Student: The target is a STAS/SEC14 domain-containing protein from Gammaproteobacteria: MDTPTINHTTIGSFEIKINRDRHFAHIIFEGEINIVEINNAYMALMDHSLFKHNMNVCNDYSNALLMVSVPELQEHASVVAQYAKQRGNTYKLAMVSNETFSSAFLGMYKVRISETNVDTEVFGSTKSALRWLER

The starting minibinder is: MSEEMEAELRELAIAVAKKMKKKARDIENMTALEVLMYLLEPFASDDFASDPEMSELGDIFAEIAKKHGYPNKFFKFFFRRR

Structure prediction before any mutation:
């Protein structure tokens, strides 16, 4: 059961687009997104041929429904801490949702990682998030 | 979030704050998003899993969400409880 491949099922999927000129990744989530898909996207970014240490990222849930519990937020934060040497720990993280509960959920994640040096913000639109990353 | 939903959630957050021995004015100063984050935290905690008063407050939370168009399955899944 060792498959690093991106899962393109009807339940949920993601696509990674690297903006080479502005040095950030735009990860676009689609469908019902659970913690497995979030962890897979995190790992897939580090395996991307254009990835660079401390690359900024937009996790874009604007076309997705987050199906992640509060304990699973802590689990993901632990995964991020485990791989921080490889991923980087001083990048910008933009998270996008236009759904009220998802935005609060992402805000709870921001609080849980607030002691790190990852500069984290939640946005209501993709455009505002990408503008923030381009500054 | 509508003004009606925000007011209902803020009233609920004040009731939760009373249960937690916290000041109501701390809730009154929160943004709408902060109120929602405050409400989400205790209902995800195992510390209150068997507390009947917290269970009643959680049922009120679910009814507010349902009234304003949020799917019940999303709410149940998010908390991982019934």
């Amino acid at each position: 059961m060792d498959t690093p491949t991106i899962n393109h099922t009807t339940i949920g999927s993601f696509e990674i687009k690297i903006n080479r000129d502005r040095h950030f990744a735009h990860i676009i989530f689609e469908g019902e997104i659970n913690i497995v898909e979030i962890n897979n996207a995190y790992m897939a970014l580090m395996d991307h041929s254009l990835f660079k240490h401390n690359m900024n990222v937009c996790n874009d849930y604007s076309n997705a429904l987050l199906m992640v519990s509060v304990p699973e937020l802590q689990e993901h934060a632990s995964v991020v801490a485990q791989y921080a040497k490889q991923r980087g720990n001083t990048y910008k993280l933009a998270m996008v949702s236009n759904e009220t509960f998802s935005s609060a959920f992402l805000g709870m994640y921001k609080v849980r990682i607030s002691e790190t040096n990852v500069d984290t913000e939640v946005f209501g639109s993709t455009k505002s998030a990408l503008r923030w990353l381009e500054r | 979030m509508s003004e009606e939903m925000e007011a209902e959630l803020r009233e609920l957050a004040i009731a939760v704050a009373k249960k937690m021995k916290k000041k109501a004015r701390d809730i009154e100063n929160m943004t709408a998003l902060e109120v929602l984050m405050y409400l989400l935290e205790p209902f995800a905690s195992d510390d209150f899993a068997s507390d009947p008063e917290m269970s009643e407050l959680g049922d009120i939370f679910a009814e507010i969400a349902k009234k304003h168009g949020y799917p019940n399955k999303f709410f149940k899944f998010f908390f991982r409880r019934r």

Tutor: All structures and outcomes here come from comparing computed models, not from measurement.

Student: What does Ala44→Gln + Phe78→Asn do? Ala44 touches target Val70, and Phe78 target Phe105.

Tutor: It is predicted to be harmless, though no improvement, so it is set aside. Gln44 still meets Val70, while Asn78 only grazes Phe105, suggesting that ring is dispensable.

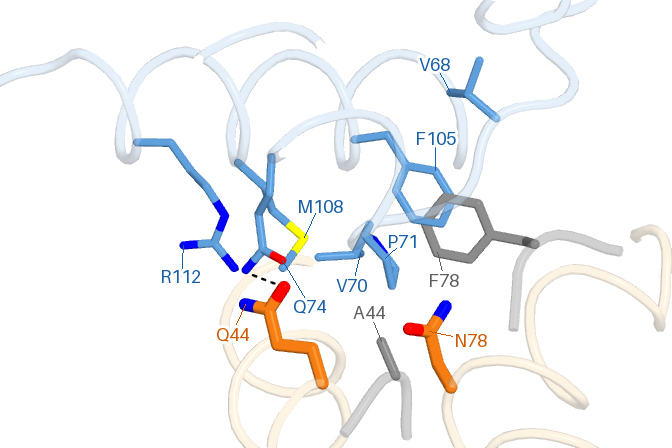
Ala44→Gln + Phe78→Asn near target Val70 and Phe105, with old side chains gray, new ones orange and target residues blue. Dashes in these pictures mark polar contacts in a single prediction; the text counts only contacts that most of the models share.

Student: And Leu33→Thr + Leu36→Phe + Leu40→Phe + Arg80→Lys? The leucines cover target Thr100, Phe101, Ala104 and Met108; Arg80 meets target Ser69.

Tutor: The modelled interaction gets much weaker, with no reliable placement. Rigid rings may crowd a helix face that leucines fit.

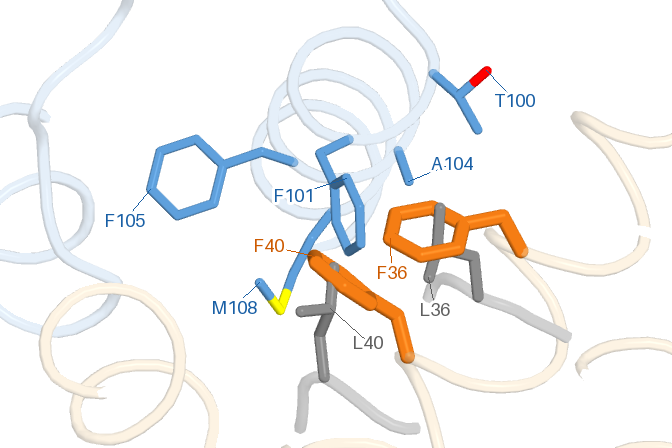
Leu36→Phe + Leu40→Phe beside target Phe101, Ala104 and Met108.

Student: What about Leu33→His + Leu36→Gln + Met37→Phe + Phe61→Leu? These positions contact the target helix from Thr100 to Met108.

Tutor: That is predicted to bind far worse, and the docking becomes uncertain. Polar groups probably suit this greasy surface poorly, but no mutation is isolated.

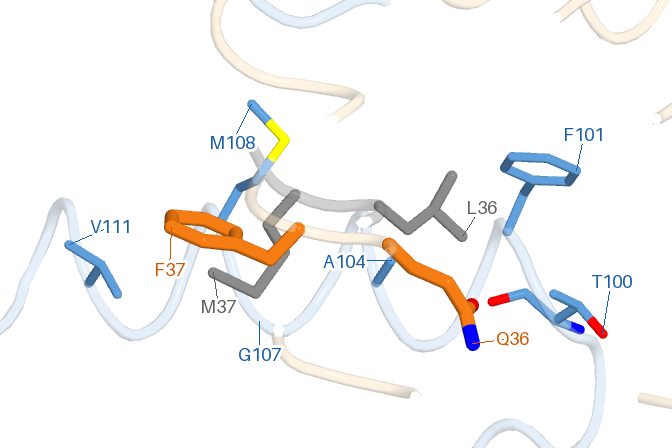
Met37→Phe + Leu36→Gln near target Phe101, Ala104 and Gly107.

Student: Next is Asn72→Lys + Phe74→Arg. Asn72 has no steady contact; Phe74 rests on target Leu65 and Phe101.

Tutor: This step is expected to enhance affinity greatly and becomes the working design. Arg74 keeps Leu65, forms a salt bridge with target Glu99, and hydrogen-bonds to target Ser102 and the Leu66 backbone. Binder Ala44 gains a backbone hydrogen bond with target Val70. Lys72 makes no steady contact, so arginine is the likelier cause: its long stem can pack while its charged tip reaches polar partners.

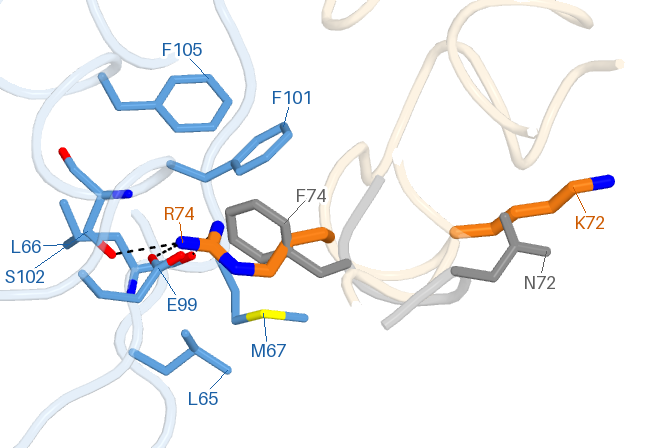
Phe74→Arg + Asn72→Lys near target Leu65, Leu66, Glu99 and Ser102.

Student: From there, Lys73→Glu + Phe75→Val? Lys73 brushes target Met67, and Phe75 sits on target Phe101.

Tutor: The pair is predicted to be harmful. Val75 still reaches Phe101, but Glu73 has no stable partner, and binder Met37 and Leu40 lose target Met108. The smaller valine may let the packing shift.

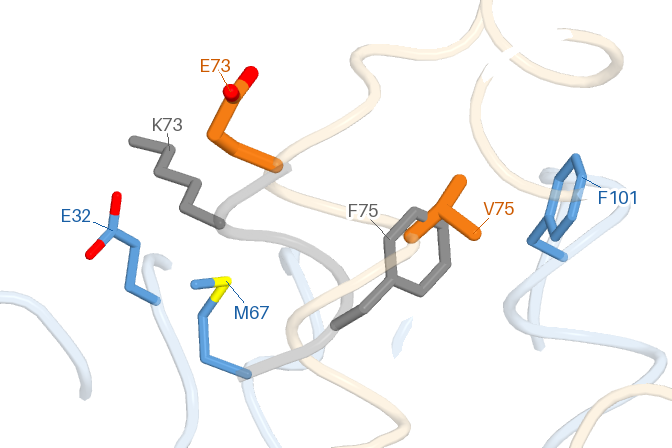
Phe75→Val + Lys73→Glu near target Glu32, Met67 and Phe101.

Student: How about Leu36→Lys + Met37→Val? Leu36 contacts target Thr100, Phe101 and Ala104; Met37 spans Ala104, Gly107 and Met108.

Tutor: Predicted affinity falls sharply, and no dependable arrangement emerges. Burying a charge is probably costly, and valine lacks methionine's reach.

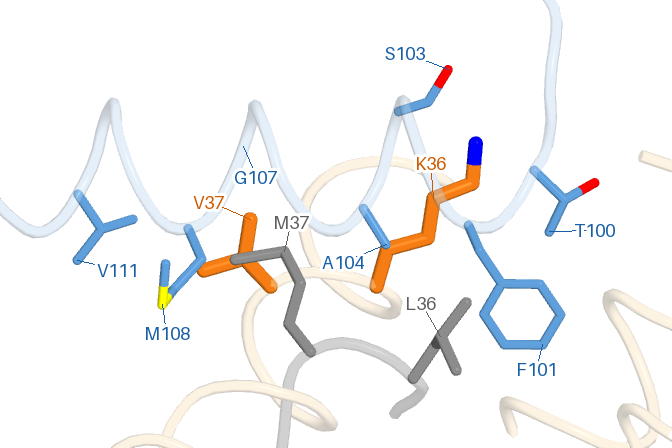
Met37→Val + Leu36→Lys near target Phe101, Ala104 and Met108.

Student: And Ser45→Asp + Tyr70→His? Ser45 lies against target Val70 and Pro71, Tyr70 against target Phe101.

Tutor: The modelled interaction is much weaker. Neither replacement holds a contact, and binder Glu41 loses its salt bridge with target Arg112. Both likely match their nonpolar neighbours poorly.

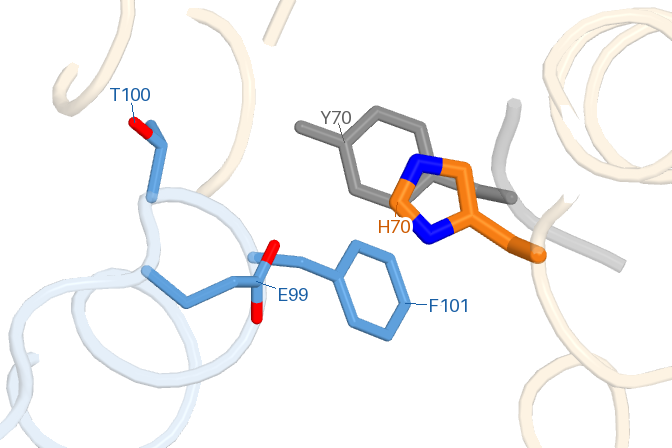
Tyr70→His beside target Glu99, Thr100 and Phe101.

Student: What happens with Glu41→Arg + Phe61→Leu? Glu41 touches target Met108 and pairs with Arg112; Phe61 meets target Phe101.

Tutor: A large drop in affinity is expected, with the binder's position unresolved. Arg41 would face another positive charge, and Leu61 gives up an aromatic contact; either could matter.

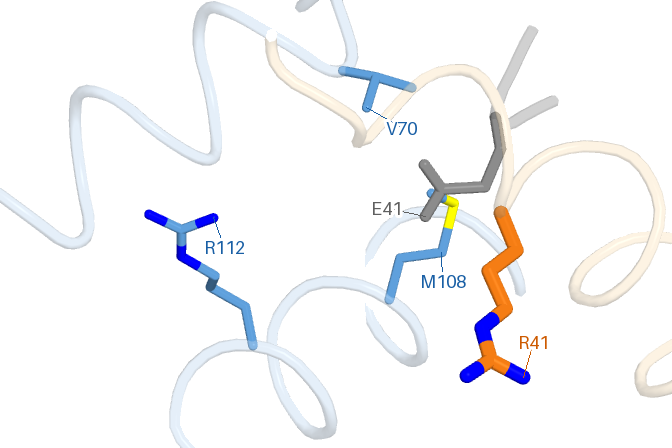
Glu41→Arg near target Met108 and Arg112.

Student: Consider Ala44→Lys + Phe61→Asn + Tyr70→His + Lys73→His. Ala44 contacts target Val70 and Phe105, both rings touch target Phe101, and Lys73 grazes target Met67.

Tutor: This is predicted to be very harmful and leaves the fit uncertain. Plausibly, it strips too much hydrophobic cover from Phe101.

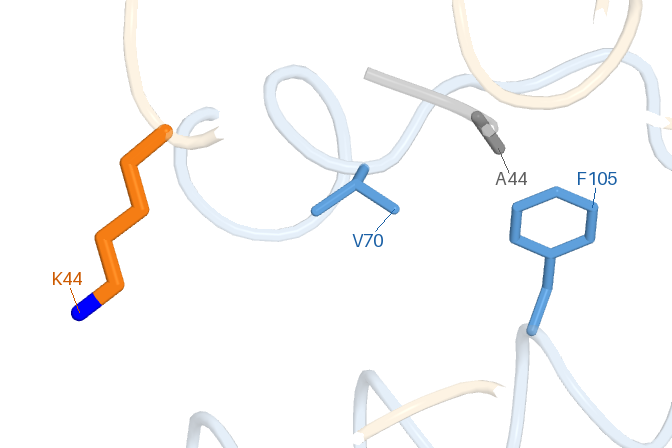
Ala44→Lys, overlaid on the earlier pose, near target Val70 and Phe105.

Student: And Leu36→Tyr + Ala44→Thr + Arg74→Ser + Phe77→Arg? Leu36 and Ala44 pack against the target, Arg74 bonds to its Glu99, Ser102 and Leu66, and Phe77 skims its Ser69.

Tutor: The variant is predicted to bind far worse, without a trustworthy pose. Serine is too short to reproduce arginine's network, though the other mutations may contribute.

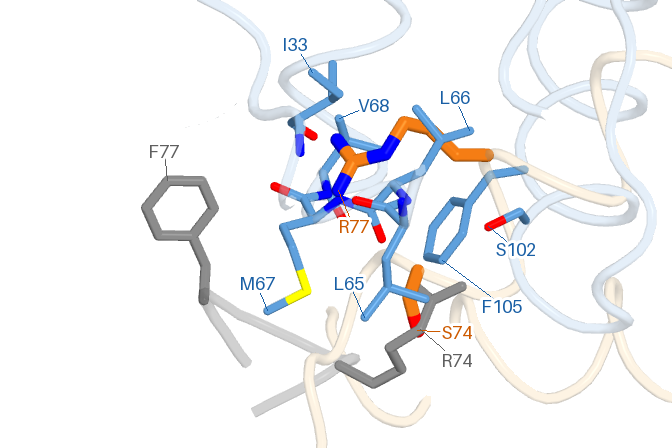
Arg74→Ser + Phe77→Arg, overlaid on the earlier pose, near target Leu65, Leu66 and Ser102.

Student: What of Leu36→Phe + Asp46→Glu? Leu36 nestles among target Thr100, Phe101 and Ala104; Asp46 hardly reaches target Pro71.

Tutor: The modelled interaction weakens greatly, and placement is unreliable. With the other mutation conservative and peripheral, Leu36 is the suspect. Its site seems to need leucine's shape as well as its hydrophobicity.

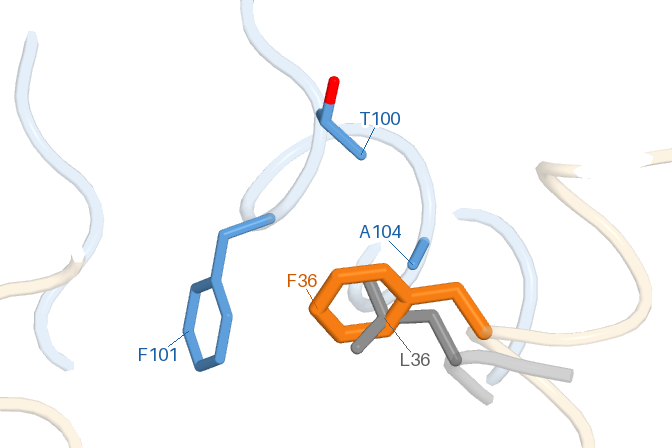
Leu36→Phe beside target Thr100, Phe101 and Ala104.

Student: Then Asn29→Glu + Ser45→Asp + Phe48→Tyr + Phe79→Ile? Only Ser45 has steady contacts, with target Val70 and Pro71.

Tutor: This step is expected to reduce affinity. None of the new residues engages the target, and binder Ala44 loses its backbone hydrogen bond. Aspartate again gives up serine's contacts, so it may unsettle this edge.

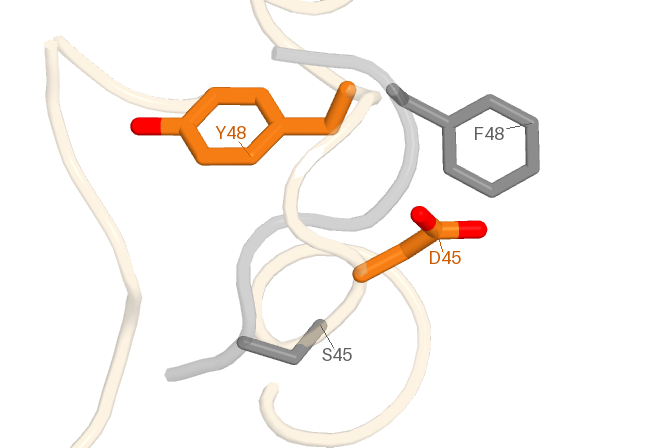
Ser45→Asp + Phe48→Tyr, with the old binder overlaid on the new pose and no target residue close enough to draw.

Student: How does Leu40→Phe + Tyr70→Pro fare? Leu40 touches target Phe101, Phe105 and Met108; Tyr70 touches Phe101 too.

Tutor: Much weaker binding is predicted, with no convincing docking. Phenylalanine may overfill the site, while proline removes an aromatic ring and constrains the loop.

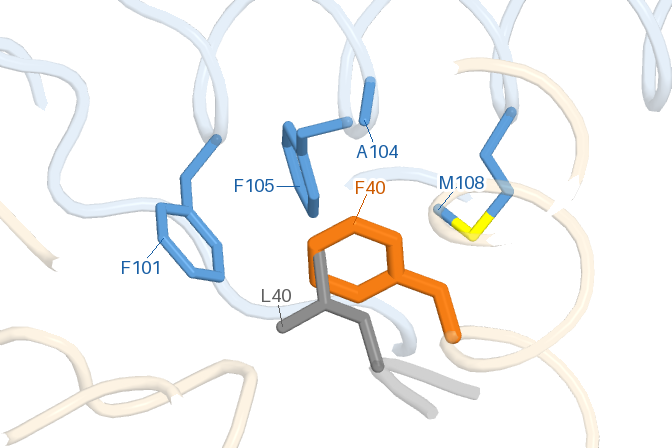
Leu40→Phe among target Phe101, Phe105 and Met108.

Student: And Ala65→Val + Phe77→Lys? They make only glancing contact, with target Phe101 and Ser69 respectively.

Tutor: They are predicted to be very harmful, leaving the pose in doubt. Such faint contacts don't explain that; the binder's own packing may suffer.

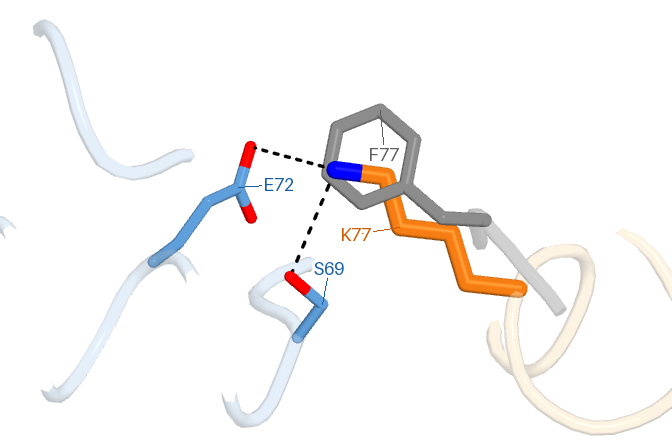
Phe77→Lys near target Ser69 and Glu72.

Student: What about Met5→Gln + Leu40→Gln? Both touch target Phe101, and Leu40 also meets Phe105 and Met108.

Tutor: The design is predicted to bind much worse and finds no clear seat. Amides in this oily patch would probably shed water without gaining hydrogen bonds.

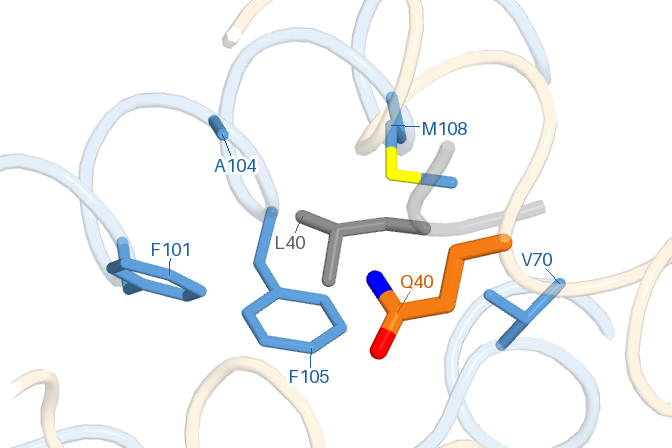
Leu40→Gln, overlaid on the earlier pose, near target Phe101, Phe105 and Met108.

Student: And Glu3→Lys + Phe78→Asn + Phe79→Ile + Arg80→Asn? None of these holds a steady target contact in the working design.

Tutor: The modelled interaction gets stronger, and all four mutations are kept. The replacements make no steady contacts either, so any benefit is presumably indirect and can't be assigned to one.

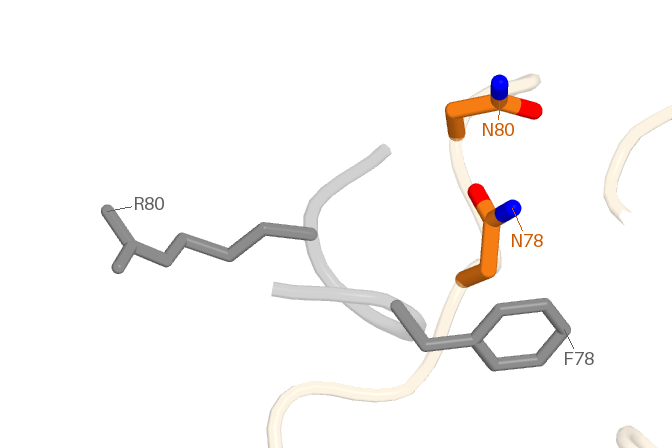
Phe78→Asn + Arg80→Asn, with no target residue close enough to draw.

Student: Which design comes out best?

Tutor: This one, carrying Glu3→Lys + Asn72→Lys + Phe74→Arg + Phe78→Asn + Phe79→Ile + Arg80→Asn. It is predicted to bind far better than the start: MSKEMEAELRELAIAVAKKMKKKARDIENMTALEVLMYLLEPFASDDFASDPEMSELGDIFAEIAKKHGYPKKRFKFNINRR

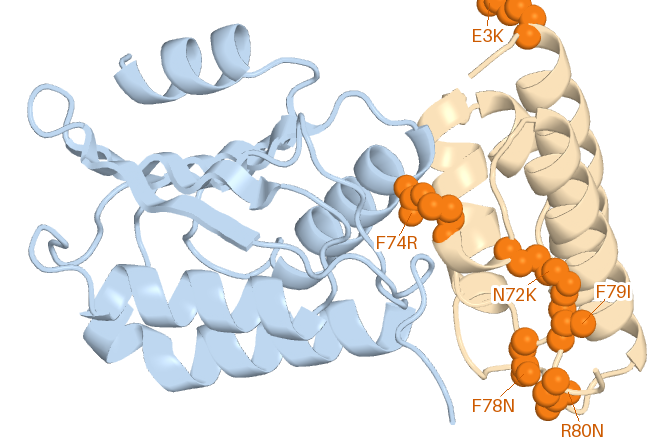
The final complex, with the target pale blue, the binder pale orange and the changed side chains as orange spheres.

Student: So what does this target want?

Tutor: The predictions favor close hydrophobic packing on its helix around Phe101, Ala104, Phe105 and Met108. The binder supplies that with leucines at 33, 36 and 40, methionines at 5 and 37, and aromatic rings at 61, 70 and 75. Small Ala44 and Ser45 fit beside target Val70.

Around that core, they favor complementary charges: above all binder Arg74 with target Glu99, alongside binder Glu41, Lys73 and Lys76 with target Arg112, Glu32 and Glu72 respectively.

They argue against polar or aromatic replacements at binder positions 36 and 40, losing the rings around target Phe101, aspartate at 45, and reversed charges at 41 or 73. Since mutations always come in groups, each individual preference remains an inference.